Substitutions in an antibody Fv against a transposase IS200-like domain-containing protein from Bacteroidota

Target (its residues carry no prefix): MFITCNSLQNGRNFTATIHQWKQCLTDNRCKDIIIECLQSMVHNKQLELNAFAIMNNHVHIIWQPLGVYPPAQIHSFFTNFTGKQIKNILALHQPTLLEELRFKNLNRVYQIWK

Starting Fv (H: heavy chain, L: light chain, each numbered sequentially): VH: QVQLKESGPGLVAPSQSLSITCTVSGFSLSLISVNWVRQPPGKGLEWLGMIRRSDYLGYNSALKSRLSISKDNSKSQVFLKMNSLHTDDTARYYCARGRLFSLDYWGQGTTLTVSS VL: DIQMTQSPASLSASVGETVTITCRASGNIDDNFAWYQQKQGKSPQLLVYYASYLADGVPSRFSGSGSGTQYSLKINSLQPEDFGSYYCQHGDYETGTFGGGTKLEIK

Predicted structure:
């Protein structure tokens, strides 16, 4: 899935990959999470969204963080929000796939994004 | 400008069915979810259900057997159907736009009265 | 299903006071939590989303806080325009649930 929203001029490239290259993003529920997060960040004027692509195991985004928000804060909001929501989706609908993402020595600790 | 507007029958007899249309503008139903909420006179808000960009549906579990939500992206319309109406279903019905699982824009609502 | 217990059901306060409304979820909701204001005869308006972020145009005297199962809305220096009804809501990918509401009246 690839969508252009605005001119690519001055966009910054951002990529996030699912831990162990698991194909969690083939699930439309996970795509809904990513798209809703991006739309909210645009609405809140945290970023201008130029384009994005959702692959089966990673996302590729071209965005421009807006003035008052440091790029690191934008990155952290996206990965923290989407990571929590994807974990919750997998826990309910694909618990076997979620278990493959668990830290081996920790109970109930999962890594969604690399 | 984001807008949502509900349109419904106003008055319906018990045991009949309700159909309400939410017409949206300023955003695309192919990207953004819409929720339905009702409020009986003098009472609180009750979430009814929602439809996501992917057509994924969620319903209030207490009402699920009587509810149906659908949409037409090309017409920018979302539809609420409720069967087997009771007088307790008398309320103001709202549609609202989803954002991070909250509801950032609301229609003005339309009143449904269920009475013989 | 997650149940939302909102308290108090009604509250009287004077202009200039600080008030706090609370909401408790029956299970962990991971900050998927919002506050709404509804003035008499009007549609609800979003105040706070994702537990602590103010919606656009909401005065800074409003603040949301909490985590896990316990969440609060605080209104500092209460103004005449702040009275009305307040609702909490949990929403996730598949569900939404409102609390019972709090009617805020100015003494």
């Amino acid at each position: 899935m690839f969508i252009t929203c605005n001119s690519l001029q001055n966009g910054r490239n951002f990529t996030a990959t699912i831990h162990q290259w698991k194909q969690c993003l083939t699930d439309n529920r996970c795509k809904d999470i990513i798209i809703e997060c991006l739309q909210s960040m645009v609405h809140n004027k945290q970023l201008e969204l130029n384009a994005f692509a959702i692959m089966n195991n990673h996302v590729h985004i071209i965005w421009q963080p807006l003035g008052v928000y440091p790029p690191a804060q934008i990155h952290s909001f996206f990965t923290n929000f989407t990571g929590k929501q994807i974990k919750n989706i997998l826990a309910l609908h694909q618990p076997t796939l979620l278990e493959e993402l668990r830290f081996k020595n920790l109970n109930r600790v999962y890594q969604i994004w690399k | 400008q984001v807008q949502l507007k509900e349109s419904g029958p106003g008055l319906v007899a018990p045991s009949q069915s309700l159909s309400i249309t939410c017409t949206v503008s300023g955003f695309s139903l192919s990207l953004i979810s819409v929720n339905w909420v009702r409020q009986p006179p003098g009472k609180g808000l009750e979430w009814l259900g929602m439809i996501r960009r992917s057509d994924y549906l969620g319903y209030n579990s207490a009402l699920k057997s009587r509810l149906s939500i659908s949409k037409d992206n090309s017409k920018s319309q979302v539809f609420l159907k409720m069967n087997s109406l009771h007088t307790d279903d008398t309320a103001r019905y709202y549609c609202a736009r989803g954002r991070l699982f909250s509801l950032d824009y609301w229609g003005q609502g339309t009143t449904l009265t269920v009475s013989s | 299903d997650i149940q939302m217990t909102q308290s108090p059901a009604s509250l009287s306060a004077s202009v200039g006071e600080t008030v706090t409304i609370t909401c408790r979820a029956s299970g962990n909701i991971d900050d998927n939590f919002a506050w709404y204001q509804q003035k008499q005869g009007k549609s609800p308006q979003l105040l706070v989303y994702y537990a602590s972020y103010l919606a656009d145009g909401v005065p800074s005297r409003f603040s949301g806080s909490g985590s896990g199962t316990q969440y609060s809305l605080k209104i500092n220096s209460l103004q005449p325009e702040d009275f009305g009804s307040y609702y909490c809501q949990h929403g996730d990918y598949e569900t939404g649930t409102f609390g019972g509401g709090t009617k805020l009246e100015i003494k």

All structures and substitution effects here are inferred from computed models, not measured.

Trial 1. Is H:p.Phe101Glu/H:p.Asp104Arg/L:p.Tyr53Phe/L:p.Tyr93His predicted to give a stronger binder, a weaker binder or no change? Result: A far weaker binder, so the starting Fv remains the working design. H:Phe101 packs against Ile33, Phe81 and Gln85, whereas glutamate only grazes Phe81. L:His93 keeps Ile89 and reaches Asn88 but loses tyrosine's contacts with Arg29 and Asp32. H:Arg104 gains a hydrogen bond to Asn44, L:Phe53 stays on Phe77, and the pose shifts. Charge in a largely nonpolar site is a plausible culprit, though no substitution is isolated.

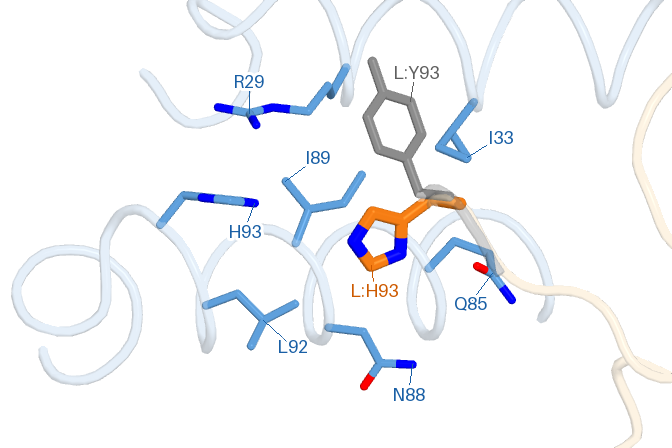
L:p.Tyr93His near target Arg29, Asn88 and Ile89, with the old side chain gray, the new one orange and target residues blue. Only one of the repeated predictions is pictured each time, with dashes for its possible hydrogen bonds; the description keeps to bonds found in a majority of the models.

Trial 2. Is H:p.Arg52Ile/H:p.Tyr105Asn/L:p.Tyr49Trp/L:p.Tyr53Asn predicted to bind more poorly than the working design? Result: Yes, far more poorly, and it is dropped. Originally, H:Arg52 forms a salt bridge with Glu36, H:Tyr105 rests on His43, framework L:Tyr49 hydrogen-bonds to Asn44, and L:Tyr53 lies against Phe77. Isoleucine cannot form that bridge, and asparagine offers less packing surface than tyrosine. The variant cannot be placed reliably, however, so its contacts are unknown.

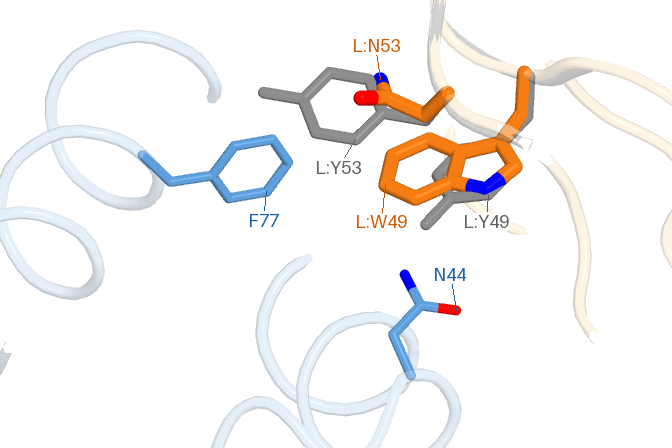
L:p.Tyr49Trp/L:p.Tyr53Asn, overlaid on the earlier pose, near target Asn44 and Phe77.

Trial 3. Is predicted binding better, worse or tied with H:p.Gly98Asn/H:p.Phe101Trp/H:p.Tyr105Glu/L:p.Asn32Lys? Result: Far worse, and none is kept. H:Gly98 has no lasting target contact, but the other substitutions alter the packing at Ile33, Phe81 and His43 and replace L:Asn32, which hydrogen-bonds to Gln85. Added bulk and charge may be hard to accommodate, but with no dependable pose the cause stays open.

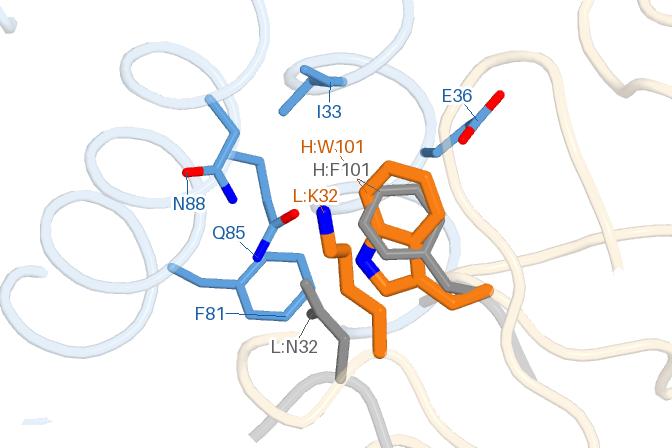
H:p.Phe101Trp/L:p.Asn32Lys near target Ile33, Phe81 and Gln85.

Trial 4. Is predicted binding lower or higher after L:p.Tyr53Phe alone? Result: Neither; it is essentially the same, and tyrosine stays. Removing this CDR-L2 hydroxyl reduces the packing on Phe77 to a light touch. The hydroxyl seems dispensable, and this substitution is unlikely to explain trial 1.

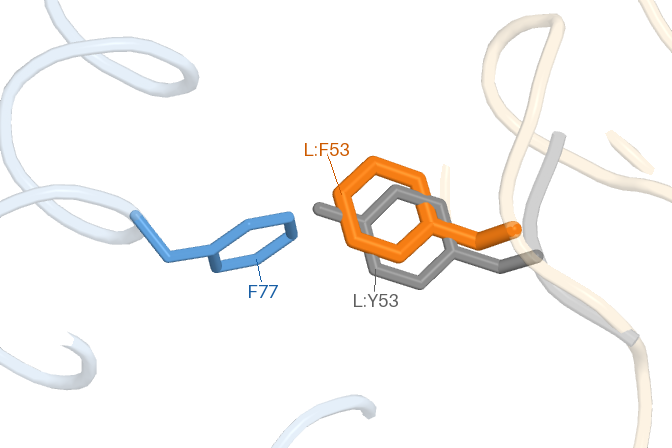
L:p.Tyr53Phe beside target Phe77.

Trial 5. Would L:p.Tyr93Trp make a stronger or a weaker candidate in the model? Result: Much weaker, it seems, so it is set aside. In CDR-L3, tryptophan preserves tyrosine's packing on Arg29, Asp32 and Ile89 and adds Ile33, but loses the hydrogen bond to Asp32. Histidine also lacked that bond in trial 1, suggesting that a hydroxyl placed to meet the carboxylate matters more than extra surface.

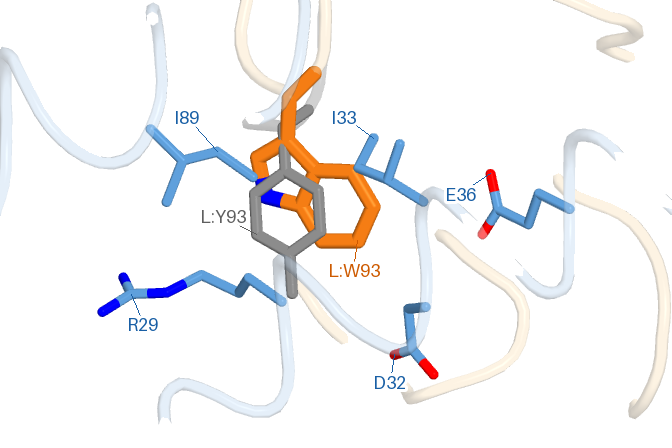
L:p.Tyr93Trp among target Arg29, Asp32, Ile33 and Ile89.

Trial 6. Is H:p.Leu100Phe expected to weaken or strengthen the association? Result: It strengthens it in the model and joins the working design. At this CDR-H3 position, leucine contacts Ser40, Phe77 and Phe81. Phenylalanine retains these, reaches Cys37 and Met41, and gains a backbone hydrogen bond to Ser40. Its ring probably fills this hydrophobic patch more completely. Elsewhere, L:Asp31 gains a salt bridge with Lys84, while H:Phe101 loses Ile33.

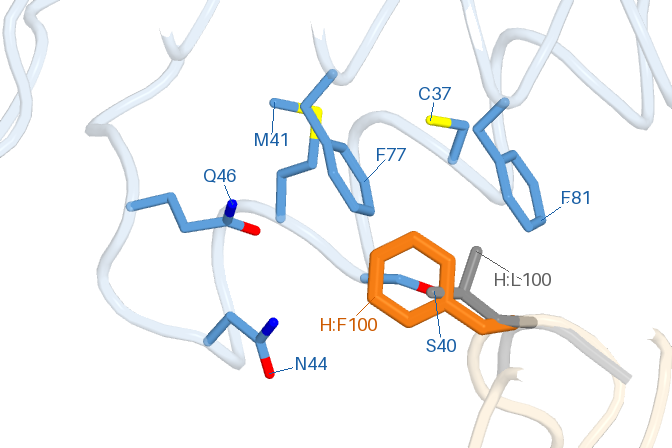
H:p.Leu100Phe among target Cys37, Ser40, Met41, Phe77 and Phe81.

Trial 7. Does H:p.Phe100Leu/H:p.Phe101Leu/L:p.Asp30Asn/L:p.Asn32Val predict as a stronger binder, a weaker binder or no change? Result: A weaker binder, which is not retained. H:Leu100 gives up Met41, while H:Leu101 still meets Phe81 and Gln85. In CDR-L1, neutral L:Asn30 contacts Lys84 but loses aspartate's salt bridge with Lys87 and hydrogen bond to Asn88. L:Val32 cannot reproduce the hydrogen bond to Gln85. Undoing trial 6 probably contributes, and the polar losses may too.

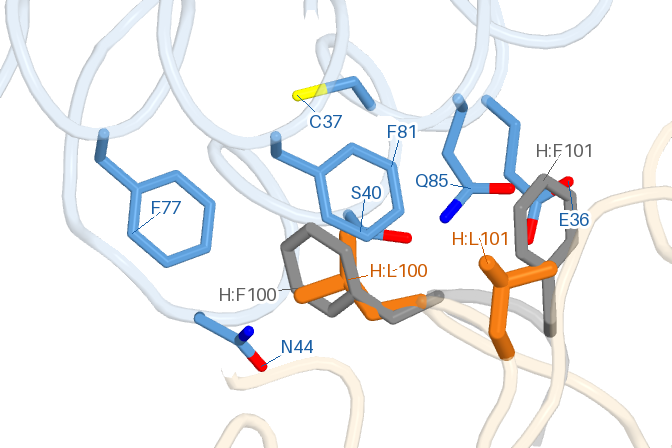
H:p.Phe100Leu/H:p.Phe101Leu near target Ser40, Phe77, Phe81 and Gln85.

Trial 8. Is H:p.Tyr56Gly predicted to be a poorer binder than the working design? Result: Yes, so tyrosine is kept. Its ring in CDR-H2 lies against Arg29, while glycine makes no persistent contact. Some contacts form elsewhere, but the H:Arg52 bridge to Glu36 disappears, as does packing by H:Leu31 and H:Ile32 on Gln39. Glycine's flexibility may unsettle the loop and its neighbors.

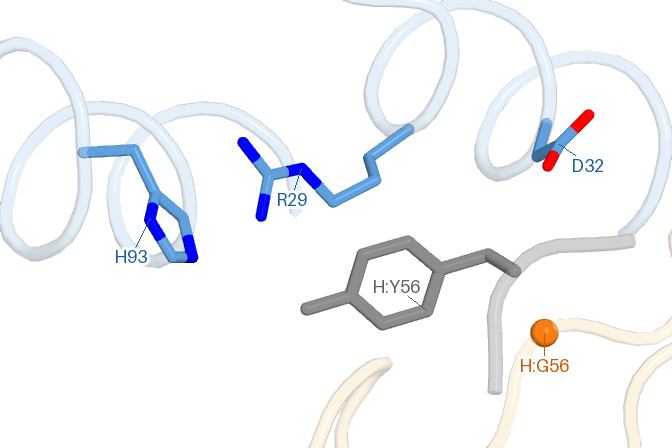
H:p.Tyr56Gly near target Arg29 and Asp32.

Trial 9. Is predicted binding better, worse or tied with H:p.Phe101Leu alone? Result: Better, and it is carried forward. Leucine keeps phenylalanine's contacts with Phe81 and Gln85 and recovers Ile33. L:Tyr93 also reaches Ile33, and L:Tyr50 gains a hydrogen bond to Asn80. A smaller hydrophobic side chain apparently fits better beside H:Phe100, a benefit not evident among the companion substitutions of trial 7.

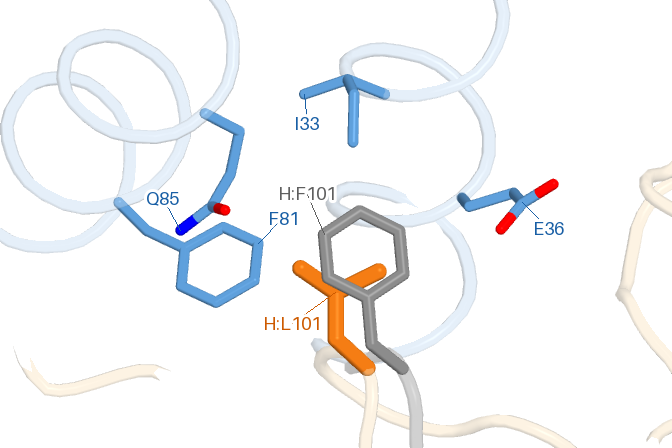
H:p.Phe101Leu among target Ile33, Phe81 and Gln85.

Trial 10. Is predicted binding lower or higher after H:p.Asp55Gly/H:p.Leu57Thr/H:p.Arg99Tyr/L:p.Tyr50Phe? Result: Higher, and all four enter the working design. H:Tyr99 retains arginine's packing on Ser40 and Asn44 and its hydrogen bond to Asn44, and adds His43. L:Phe50 stays on Phe77 and Phe81, trading the hydrogen bond to Asn80 for packing against Asn80 and Lys84. Neither CDR-H2 position has a lasting target contact before or after. Broader aromatic packing may explain the gain, but credit cannot be divided.

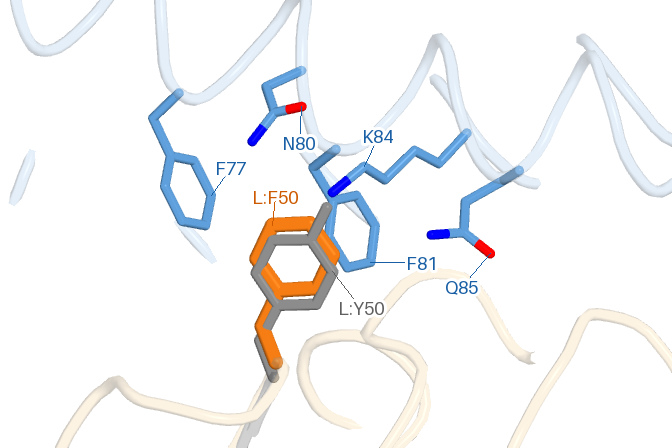
L:p.Tyr50Phe beside target Phe77, Asn80, Phe81 and Lys84.

Trial 11. Would H:p.Tyr56Phe be a stronger or a weaker candidate in the model? Result: Neither; it seems equivalent and is not adopted. Phenylalanine only brushes Arg29, so neither the hydroxyl nor tyrosine's closer packing appears essential.

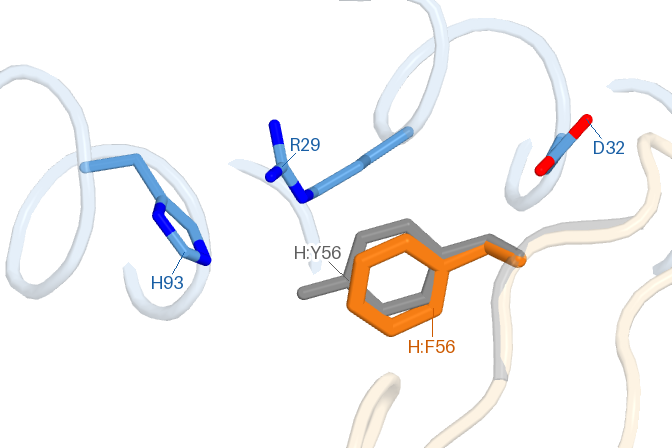
H:p.Tyr56Phe near target Arg29 and Asp32.

Trial 12. Is H:p.Tyr56His expected to weaken or strengthen the association? Result: Neither, and tyrosine again stays. Histidine exchanges the packing on Arg29 for glancing contacts with Arg29 and Asp32. Since these different rings are tolerated, glycine's cost may reflect lost loop support more than lost target contact.

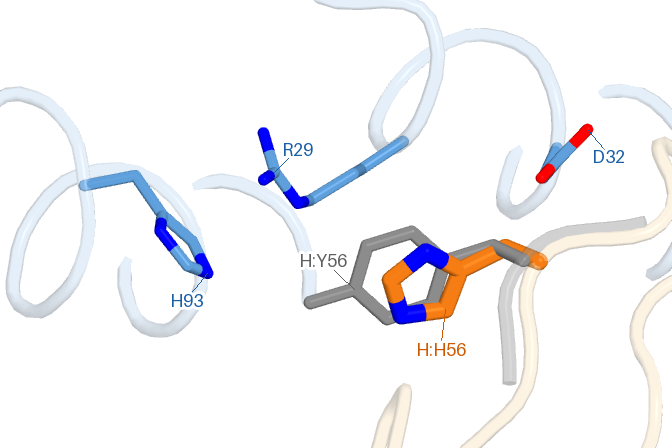
H:p.Tyr56His near target Arg29 and Asp32.

Trial 13. Is H:p.Tyr99Arg/H:p.Phe100Leu/L:p.Asp31Asn/L:p.Phe50Tyr predicted to yield a stronger binder, a weaker binder or no change? Result: A far weaker binder, leaving the working design unchanged. H:Arg99 hydrogen-bonds to His43 and Asn44 but no longer packs on Ser40 or Asn44. H:Leu100 loses Met41 and Asn44 while picking up Cys37, and L:Tyr50 loses Asn80 and Lys84. Uncharged L:Asn31 forfeits the salt bridge with Lys84. Reversing earlier substitutions probably contributes, so the bridge's own worth remains uncertain.

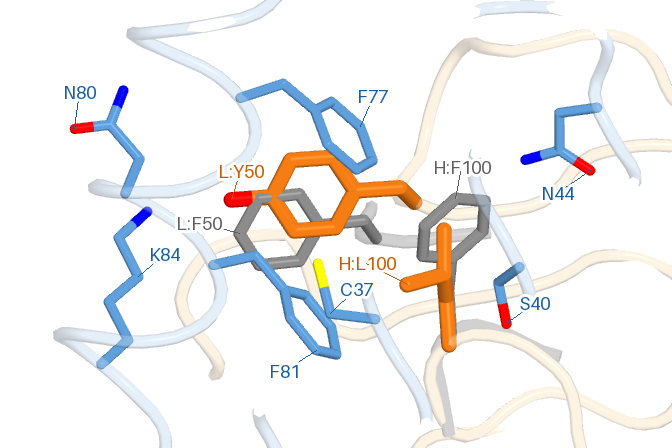
H:p.Phe100Leu/L:p.Phe50Tyr near target Ser40, Phe77, Asn80, Phe81 and Lys84.

Trial 14. Is L:p.Asp30Glu predicted to bind more poorly than the working design? Result: No, about equally, and aspartate remains. Both acids pack on Lys84 and form a salt bridge with Lys87. The flexible lysine presumably accommodates the extra methylene.

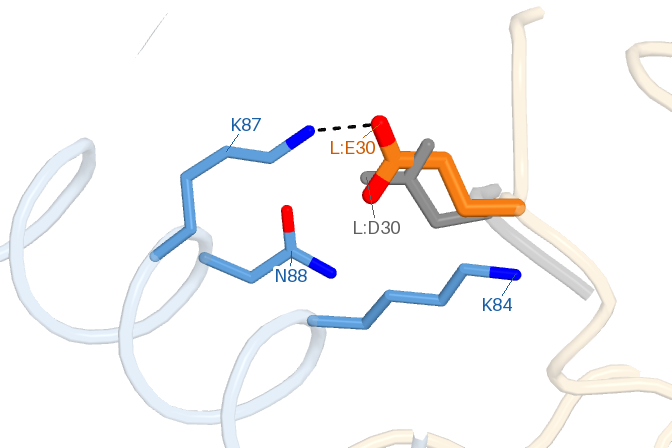
L:p.Asp30Glu near target Lys84, Lys87 and Asn88.

Trial 15. Is predicted binding better, worse or tied with H:p.Ser33Thr? Result: Tied, so serine stays. Either CDR-H1 residue hydrogen-bonds to Glu36, and threonine's extra methyl group brings no evident benefit.

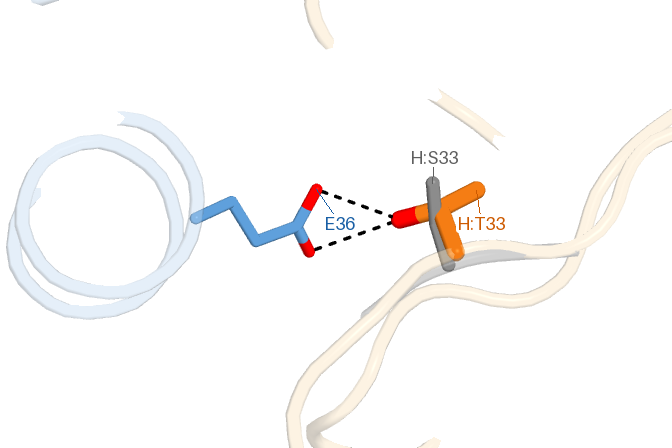
H:p.Ser33Thr beside target Glu36.

The best design overall comes from trial 10 and carries H:p.Asp55Gly/H:p.Leu57Thr/H:p.Arg99Tyr/H:p.Leu100Phe/H:p.Phe101Leu/L:p.Tyr50Phe. Its interface is modelled with confidence, and its predicted binding is far better than the starting Fv's.

Final Fv: VH: QVQLKESGPGLVAPSQSLSITCTVSGFSLSLISVNWVRQPPGKGLEWLGMIRRSGYTGYNSALKSRLSISKDNSKSQVFLKMNSLHTDDTARYYCARGYFLSLDYWGQGTTLTVSS VL: DIQMTQSPASLSASVGETVTITCRASGNIDDNFAWYQQKQGKSPQLLVYFASYLADGVPSRFSGSGSGTQYSLKINSLQPEDFGSYYCQHGDYETGTFGGGTKLEIK

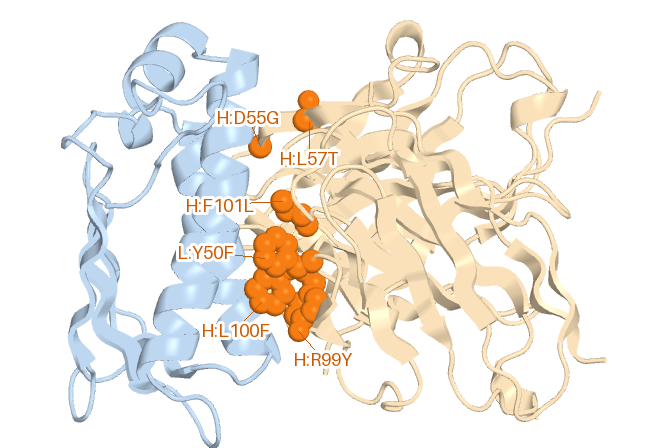
The final complex, with the target pale blue, the binder pale orange and side chains that differ from the start as orange spheres.

On this largely helical target surface, the predictions favor hydrophobic side chains of well-matched size: phenylalanine at H:100 against Met41, Phe77 and Phe81, and leucine at H:101 against Ile33 and Phe81. They also favor tyrosine at L:93, hydrogen-bonded to Asp32. H:Tyr99 at His43 and Asn44 and L:Phe50 along Phe77 to Lys84 are supported only as part of a group.

Around this core, the favored model pairs complementary charges: H:Arg52 with Glu36, H:Arg53 with Asp32, L:Asp30 with Lys87, and L:Asp31 with Lys84, though no trial removes one of these charges alone. Either acid serves at L:30, serine or threonine at H:33, tyrosine or phenylalanine at L:53, and any ring tried at H:56.

The predictions argue against tryptophan at L:93 and glycine at H:56. Less certainly, because the evidence comes from combined substitutions, they disfavor charge or extra bulk at H:101 and removal of the light chain's polar contacts with Lys84, Gln85 and Lys87.